# Fitting an antibody Fv to a DUF2188 domain

A tryptophan sits on a helix near the C-terminus of this target, a DUF2188 domain-containing protein from Sphingobacteriaceae. The site around it mixes oily side chains with lysines and glutamates. All structures and outcomes here were computed, and none was measured.

Target: MKIYRYDDDHGKWTVNNFPFNESNLNPNVQEKAVEIANKLYEEGEPEGDLLYDKAVAKAKEWFLEMEG

Starting Fv: VH: QVQLVQSGAEVKKPGASVKVSCKASGYTLDDYGHSWVRQAPGQGIEWMGWIQGFFSESNYAQKVQGRVTMTTDRSTSTAYMDLRSLRSDDTAVYYCARNSHNIKNIDEHGYGIDVWGQGTTVTVSS VL: DVVMTQSPLSLPVTLGQPASISCRSSQSLVSSNGISRLNWFQQRPGQSPRRLIYKASTRDSGVPDRFSGSGSGTDFTLKISRVEAEDVGFYYCMQLIQSPRTFGGGTKVEIK

In silico complex, binder last:
């Protein structure tokens, strides 16, 4: 039986339960950060502040790279 | 050693399609985004779009929107660009290129295109 | 779209003399984090492009120090302090402040 958190739209976190350490983030950045964090966690990165902060940093950079 | 190696030259008729491959070595393909650009004979460089295989997300230039599909295959470390409904003004050298942003490595930032493939000549003639 | 305008289109240069290439953008290339989002590429005859400069002024690894980039906001310059025979080719700027990415029209550097 397939577990929902593998390649599904739920993941471990949503924007509502993700432990953001930074306030006043753009909602699009929040959504992308959660997506990054879920995939990194699925690939074996341990949860914790290092993961959460990396996910936010990479989400900000994503919008500079992909969308402008 | 970071390298992008593209498939060989293609000669096509108008209305056909072409699929160019781009094999990455020395890094994990889907950790980076990849741009596709082209350069028509005697012309400047035109950006066609970008794919980030980590999310299977892509963004296509409006000029080729609807005719282009960009994909990645993690198992073969290969990116693909498929251009359909070819016209004579699609004659160009097509390049794949790596964007420097690594989604997993905090120290690798997106400051542009850092690695280019050798190019693939596509000739569209009636 | 951001329009990138290069000048000159052709630049004949005597060996050992300096060369200067201009790139102008239709809008500021400074991102919200203060970084100028501009690359310079070299394309030697018959070769694919090679990155020379990123962030407007940072030389890429392995690029000789005779190449330098400068500029602010919308005006950027690539300089070659002493042109060598291997510097023949086309030079392009590219903005990465927004999608689609756009290139300057190119500058052909040749030895006269």
């Amino acid at each position: 039986m397939k577990i929902y958190r593998y390649d599904d739209d739920h993941g471990k976190w949503t924007v509502n339960n993700f432990p953001f350490n930074e306030s006043n983030l753009n909602p699009n950045v929040q959504e992308k950060a959660v997506e990054i964090a879920n995939k990194l966690y699925e690939e074996g990165e341990p949860e914790g502040d290092l993961l959460y902060d990396k996910a936010v940093a990479k989400a900000k950079e994503w919008f500079l790279e992909m969308e402008g | 050693q970071v390298q992008l190696v593209q498939s060989g030259a293609e000669v096509k008729k108008p209305g056909a399609s072409v699929k160019v491959s781009c094999k990455a070595s020395g890094y994990t393909l889907d950790d980076y985004g990849h741009s596709w650009v082209r350069q028509a004979p005697g012309q400047g460089i035109e950006w066609m779009g970008w794919i980030q295989g980590f999310f299977s997300e892509s963004n296509y230039a409006q000029k080729v929107q609807g005719r282009v599909t960009m994909t990645t295959d993690r198992s073969t470390s290969t990116a693909y660009m498929d251009l359909r409904s070819l016209r004579s003004d699609d004659t160009a050298v097509y390049y794949c290129a790596r964007n420097s942003h690594n989604i997993k490595n905090i120290d690798e930032h997106g400051y542009g295109i850092d690695v280019w493939g050798q190019g693939t000549t596509v000739t569209v003639s009636s | 779209d951001v329009v990138m305008t290069q000048s000159p289109l052709s630049l004949p240069v005597t060996l050992g003399q300096p060369a200067s290439i201009s790139c102008r953008s239709s809008q500021s290339l400074v991102s919200s984090n203060g970084i100028s989002r501009l690359n310079w590429f070299q394309q030697r005859p018959g070769q694919s492009p090679r990155r020379l400069i990123y962030k407007a002024s940072t030389r890429d690894s392995g690029v000789p120090d005779r190449f330098s980039g400068s500029g602010s906001g919308t005006d950027f310059t690539l300089k070659i302090s002493r042109v060598e025979a291997e510097d023949v080719g086309f030079y392009y700027c590219m903005q990465l402040i927004q999608s689609p990415r756009t290139f300057g029209g190119g500058t052909k550097v040749e030895i006269k």

Numbering runs sequentially along each chain rather than by an antibody scheme. Binder residues are marked VH or VL, and unmarked residues belong to the target.

In the starting model, which served as the first lead, CDR-H2 covered the tryptophan, W62, and the helix bearing I36 and K39. CDR-H3 ran along K54, K58 and E61, while the light chain reached E65.

## VH Q52->Y/F54->Y

VH Q52->Y/F54->Y likely disfavored complex formation strongly. In CDR-H2, VH Q52 had rested against W62, and VH F54 against K39 and L40. The candidate could not be placed reliably, so its contacts offered no explanation.

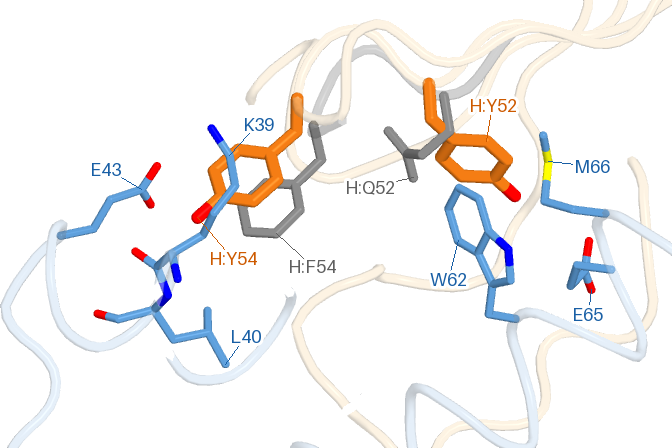
VH Q52->Y/F54->Y on the earlier pose near K39, L40 and W62, with old side chains gray, new ones orange and target residues blue. In every panel, a dashed line is a polar contact in that particular model; the description keeps to bonds found in a majority of the models.

## VH N99->Y/VL R101->I

If VH N99->Y/VL R101->I were made, binding would probably be badly compromised. VH N99 had grazed E65, and VL R101 in CDR-L3 had hydrogen-bonded to that residue's backbone. An isoleucine side chain cannot make that bond, but with no dependable model, either substitution could have been responsible.

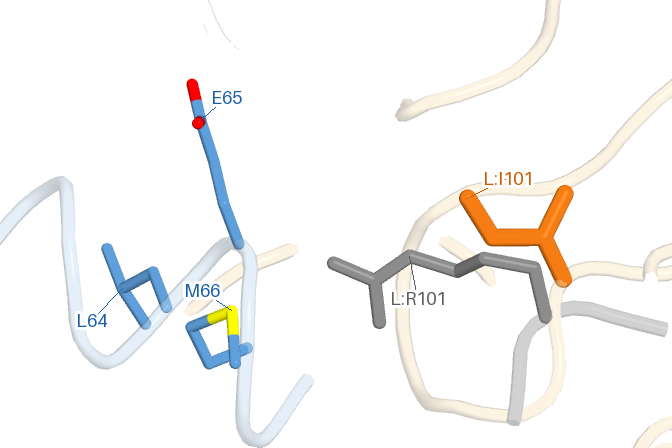
VL R101->I beside L64, E65 and M66.

## VH F54->L/K104->R

The binder bearing VH F54->L/K104->R outperformed the current lead in the prediction and replaced it. VH L54 kept K39 but let go of L40. In CDR-H3, VH R104 preserved the lysine's contact with L40, salt bridge to E43 and backbone hydrogen bond to K54. Nearby, VH H101 gained W62 and VH F55 lost K32. Arginine's broad charged tip may suit this acidic patch, though neither substitution was tested alone.

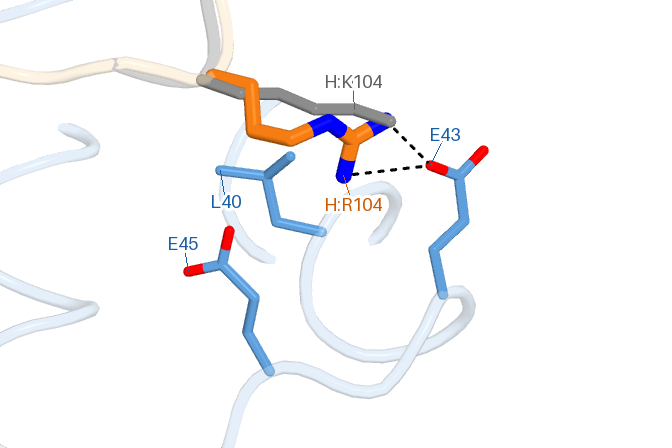
VH K104->R with L40, E43 and E45.

## VH E108->Q/Y111->F/VL I97->V

As I read the prediction, VH E108->Q/Y111->F/VL I97->V was a large loss for binding. The binder shifted: VH Q108 lacked the glutamate's backbone hydrogen bond to K58, VH F111 made one to E65, and VL V97 brushed L64 instead of G68. VH W50 and VH Q52 both left W62, so three conservative substitutions together had disturbed packing well beyond their own positions.

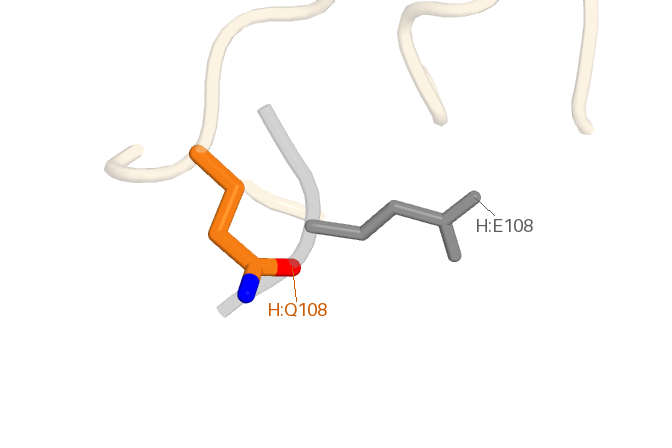
VH E108->Q, with the old binder laid onto the new pose and no target residue close enough to draw.

## VH N102->M/VL R37->L

With VH N102->M/VL R37->L, the binder was predicted to engage the target far less tightly than the current lead. VH N102 had made a backbone hydrogen bond to K58, and VL R37 in CDR-L1 a salt bridge to E65. Leucine has no charge to offer E65, but the candidate's placement was too uncertain to separate the two effects.

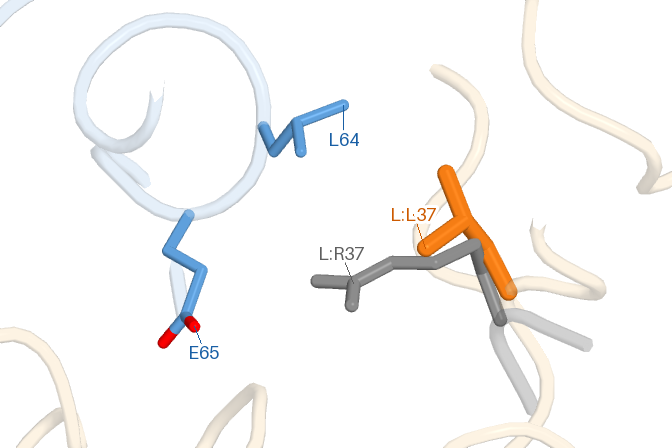
VL R37->L next to L64 and E65.

## VH L54->I/F55->M

According to the prediction, the VH L54->I/F55->M variant bound far worse than the current lead. VH F55 had lain against E35, I36, K39 and W62. The binder now sat differently, with VH M55 over by N28, F63 and M66, and VH I54 without the leucine's hold on K39. A flat ring may brace this spot between the helices better than a flexible methionine.

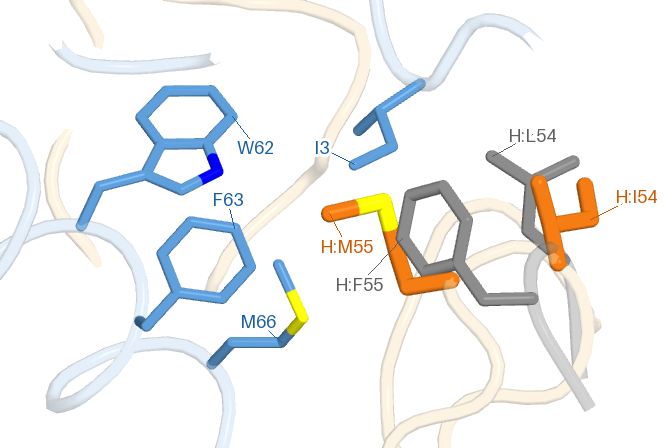
VH L54->I/F55->M near W62, F63 and M66, with the old binder laid onto the new pose.

## VH E57->A/VL R101->Y

VH E57->A/VL R101->Y likely weighed heavily against complex formation. VH E57 had paired with K32 and touched W62, although it lay near the like charges of E35 and E67. Alanine removed both attraction and repulsion, while tyrosine replaced the arginine that had bonded to the E65 backbone. No trustworthy arrangement emerged to show which mattered.

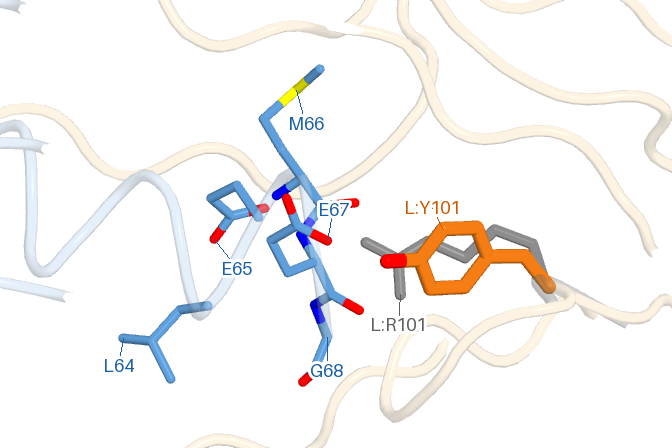
VL R101->Y on the earlier pose, near E65, M66 and E67.

## VH R104->K/VL Q98->R

Were VH R104->K/VL Q98->R made, binding would probably suffer severely. VH R104 had bridged to E43, VL Q98 had only skimmed G68, and the candidate found no convincing position. Lysine had made that same bridge in the starting design, which casts some suspicion on the new CDR-L3 arginine.

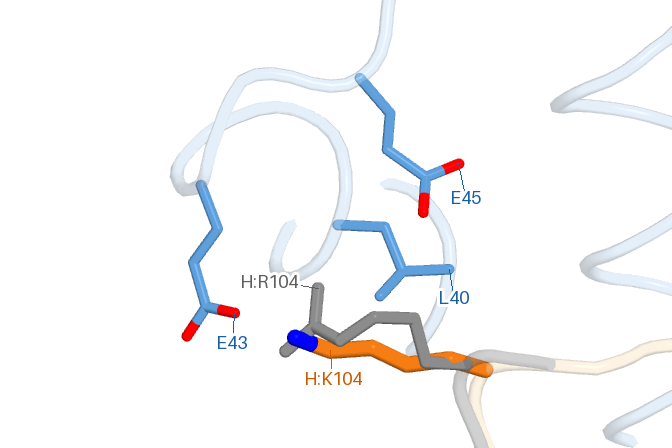
VH R104->K on the earlier pose, beside L40, E43 and E45.

## VH H101->F/VL R101->K

The binder bearing VH H101->F/VL R101->K beat the current lead in the prediction, and both substitutions were carried forward. VH F101 gave up histidine's hydrogen bond to E61 but spread across K58, E61, W62, E65 and M66. VL K101 lost the bond to the E65 backbone and made only light contact. Broader nonpolar packing plausibly outweighed those bonds, since even lysine and glutamate have carbon stems for a ring to lean on.

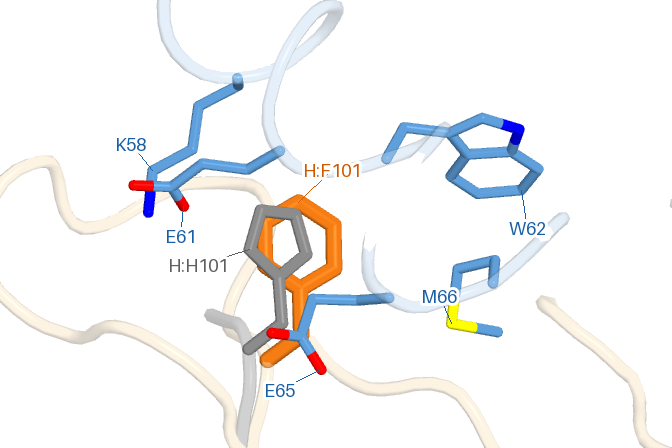
VH H101->F among K58, E61, W62, E65 and M66.

## VH I103->L/VL S31->G

To my eye, VH I103->L/VL S31->G was a predicted loss for binding. VH L103 kept isoleucine's contact with I36 and added W62, while VL G31 lost serine's faint touch on L64. The contacts did not explain the drop, though glycine may have loosened CDR-L1.

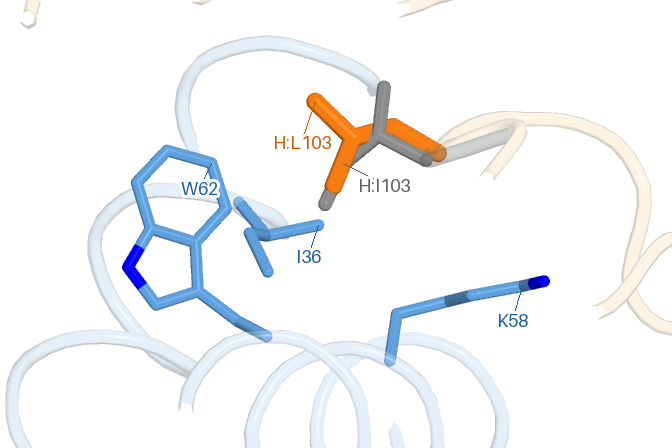
VH I103->L with I36, K58 and W62.

## VH L54->F/VL R37->L

Carrying VH L54->F/VL R37->L, the binder was expected to hold the target less tightly than the current lead. VH F54 regained L40, but VH F55 lost K39 and VH R104 lost a salt bridge to E45. VL L37 merely brushed L64 and E65, where arginine had paired with the glutamate. Weaker charge pairing at both ends of the site was a plausible cause.

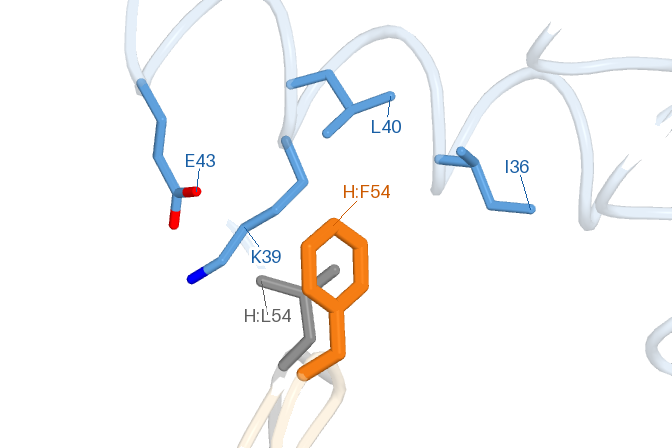
VH L54->F near I36, K39, L40 and E43.

## VH N105->D/VL R37->L/S99->L

The prediction had the VH N105->D/VL R37->L/S99->L variant binding worse than the current lead. VH D105 retained the backbone hydrogen bond to K58, and VL L99 settled against E67, which serine had only grazed. VL L37, however, made no lasting contact. The missing E65 salt bridge again looked costly, although it was never removed alone.

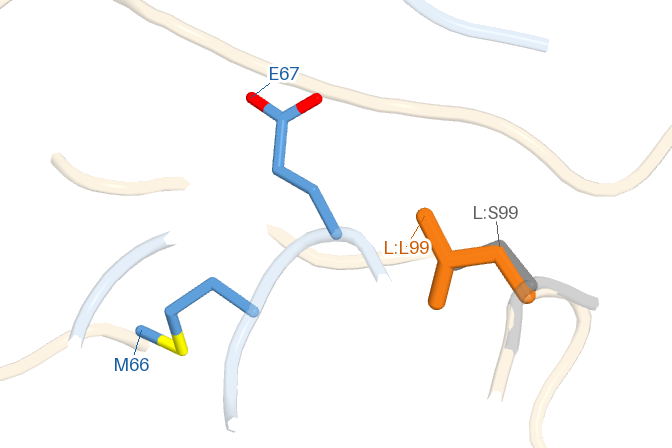
VL S99->L beside M66 and E67.

## VH Q52->F/E57->W/VL S99->L

VH Q52->F/E57->W/VL S99->L likely favored complex formation, and this candidate became the current lead. VH F52 added M66 to glutamine's contact with W62. VH W57 traded salt bridges to K2 and K32 for packing against K32, E35 and W62, and removed a negative charge near E35 and E67. VL L99 again met E67.

Elsewhere, VH F55 withdrew from E35 and W62, VH L54 reached E43, and VH G112 gained a backbone hydrogen bond to E65. Better nonpolar coverage and less repulsion could both have helped.

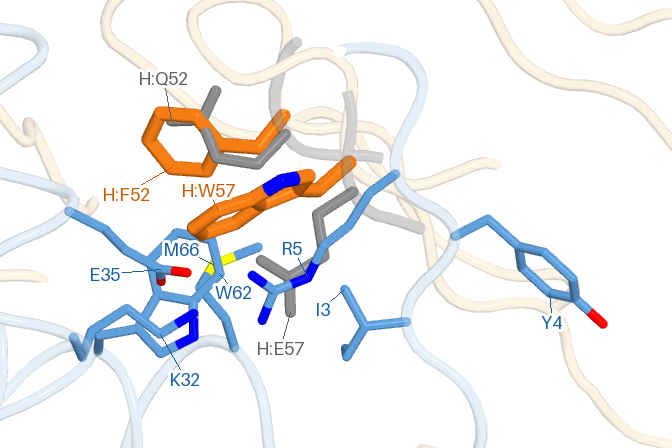
VH Q52->F/E57->W around K32, E35, W62 and M66.

## VH Y111->R/G112->S

If VH Y111->R/G112->S were introduced, binding would probably weaken. Despite its charge, VH R111 formed no salt bridge and only grazed E65, as tyrosine had. VH S112 lost glycine's backbone hydrogen bond to E65, perhaps because this part of CDR-H3 needs a shape that glycine adopts more easily.

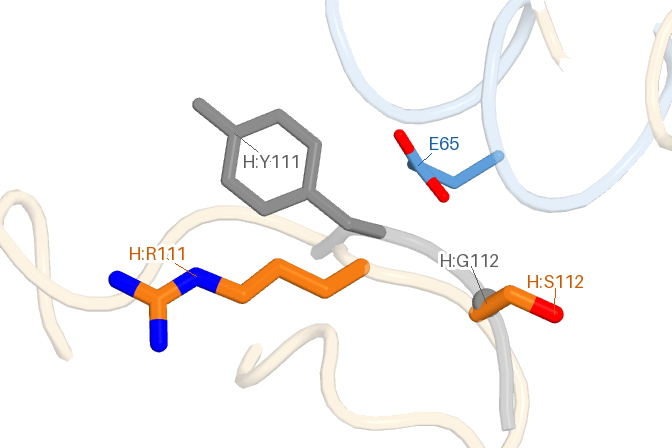
VH Y111->R/G112->S next to E65.

## VH L54->Y/VL S31->G

The binder bearing VH L54->Y/VL S31->G fell far short of the current lead in the prediction. VH Y54 kept K39 but lost E43, and VL G31 again let go of L64. VH F55 returned to E35 and W62, while VH R104 lost its bridge to E45. That bridge had also vanished with VH F54, hinting that a ring here unsettles the arginine.

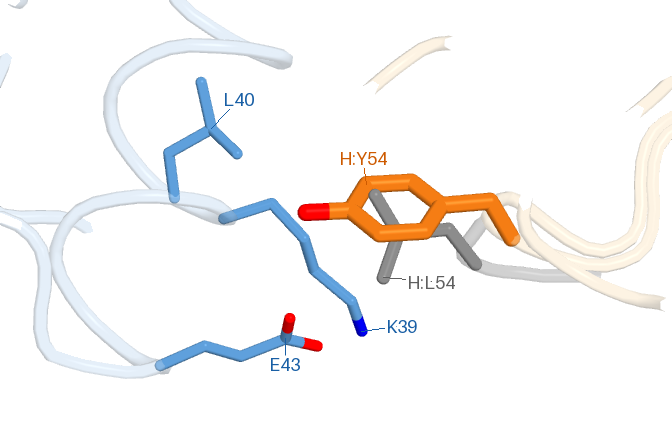
VH L54->Y near K39, L40 and E43.

## VH W57->A/VL I97->L

The way I see the prediction, VH W57->A/VL I97->L was close to a non-event for binding, and the current lead stayed. VH A57 gave up K32, E35 and W62, but VH F55 moved back onto the latter two. VL L97 skimmed G68 as isoleucine had, and VL R37 gained a hydrogen bond to the L64 backbone. The tryptophan thus seemed dispensable when a neighbor could cover for it.

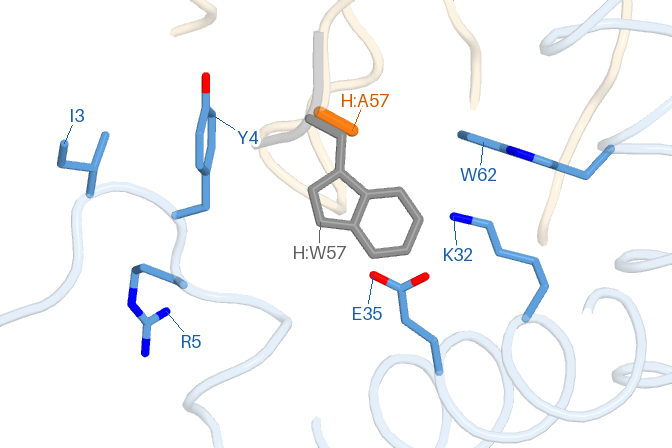
VH W57->A with K32, E35 and W62.

## VH W57->R/G110->A

With VH W57->R/G110->A, the modelled binder gripped the target far less tightly than the current lead. It slid, leaving VH R57 faintly touching L64, away from K32, E35 and W62. The backbone hydrogen bond at VH 110 moved from E61 to N26, and VH F52 lost M66. A positive charge near K32, or a methyl group constraining CDR-H3, could have driven the shift.

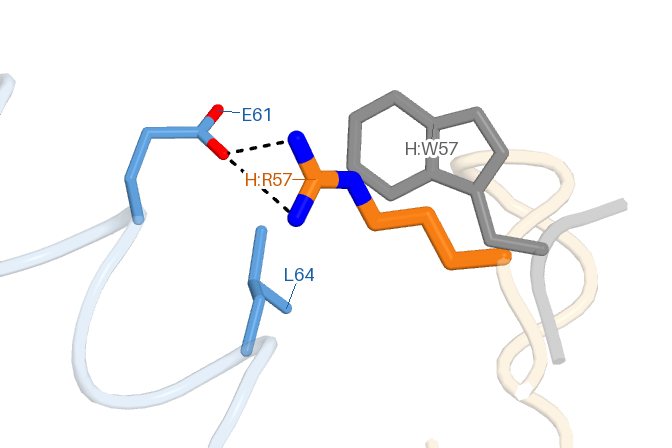
VH W57->R near E61 and L64, with the old binder laid onto the new pose.

## What this target wants from a binder

The best design combined VH Q52->F/F54->L/E57->W/H101->F/K104->R with VL S99->L/R101->K. It had a confidently modelled interface and was predicted to bind far better than the starting Fv.

Final Fv: VH: QVQLVQSGAEVKKPGASVKVSCKASGYTLDDYGHSWVRQAPGQGIEWMGWIFGLFSWSNYAQKVQGRVTMTTDRSTSTAYMDLRSLRSDDTAVYYCARNSFNIRNIDEHGYGIDVWGQGTTVTVSS VL: DVVMTQSPLSLPVTLGQPASISCRSSQSLVSSNGISRLNWFQQRPGQSPRRLIYKASTRDSGVPDRFSGSGSGTDFTLKISRVEAEDVGFYYCMQLIQLPKTFGGGTKVEIK

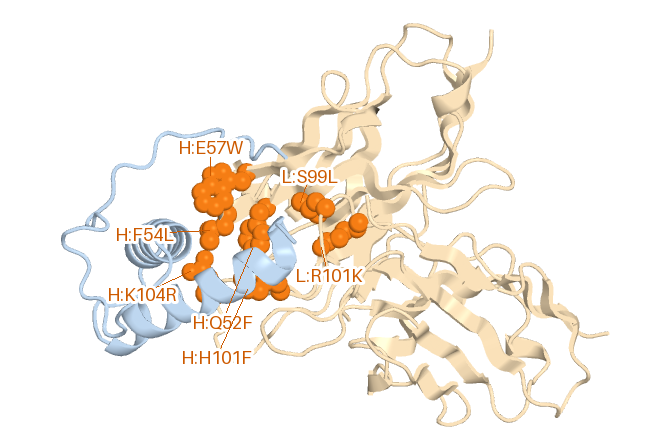
The final complex, with the target pale blue, the binder pale orange and side chains that differ from the start as orange spheres.

The predictions favor aromatic cover for W62 and M66, supplied by VH W50, F52 and F101. On the neighboring helix they favor VH F55 against I36 and K39, isoleucine at VH 103, and leucine rather than a ring at VH 54. VH 57 accepted tryptophan or alanine in the later candidates, so bulk there appears optional.

Around that core, they favor positive side chains facing the glutamates: VH R104 for E43 and E45, and VL R37 for E65. They also favor preserving the CDR-H3 backbone bonds to K54, K58, E61 and E65, including those from the glycines at VH 110 and 112.

The predictions argue against leucine at VL 37, glycine at VL 31, isoleucine or tyrosine at VL 101, and substitutions that pull CDR-H2 off W62. Because every candidate combined substitutions, these preferences remain inferences about individual positions.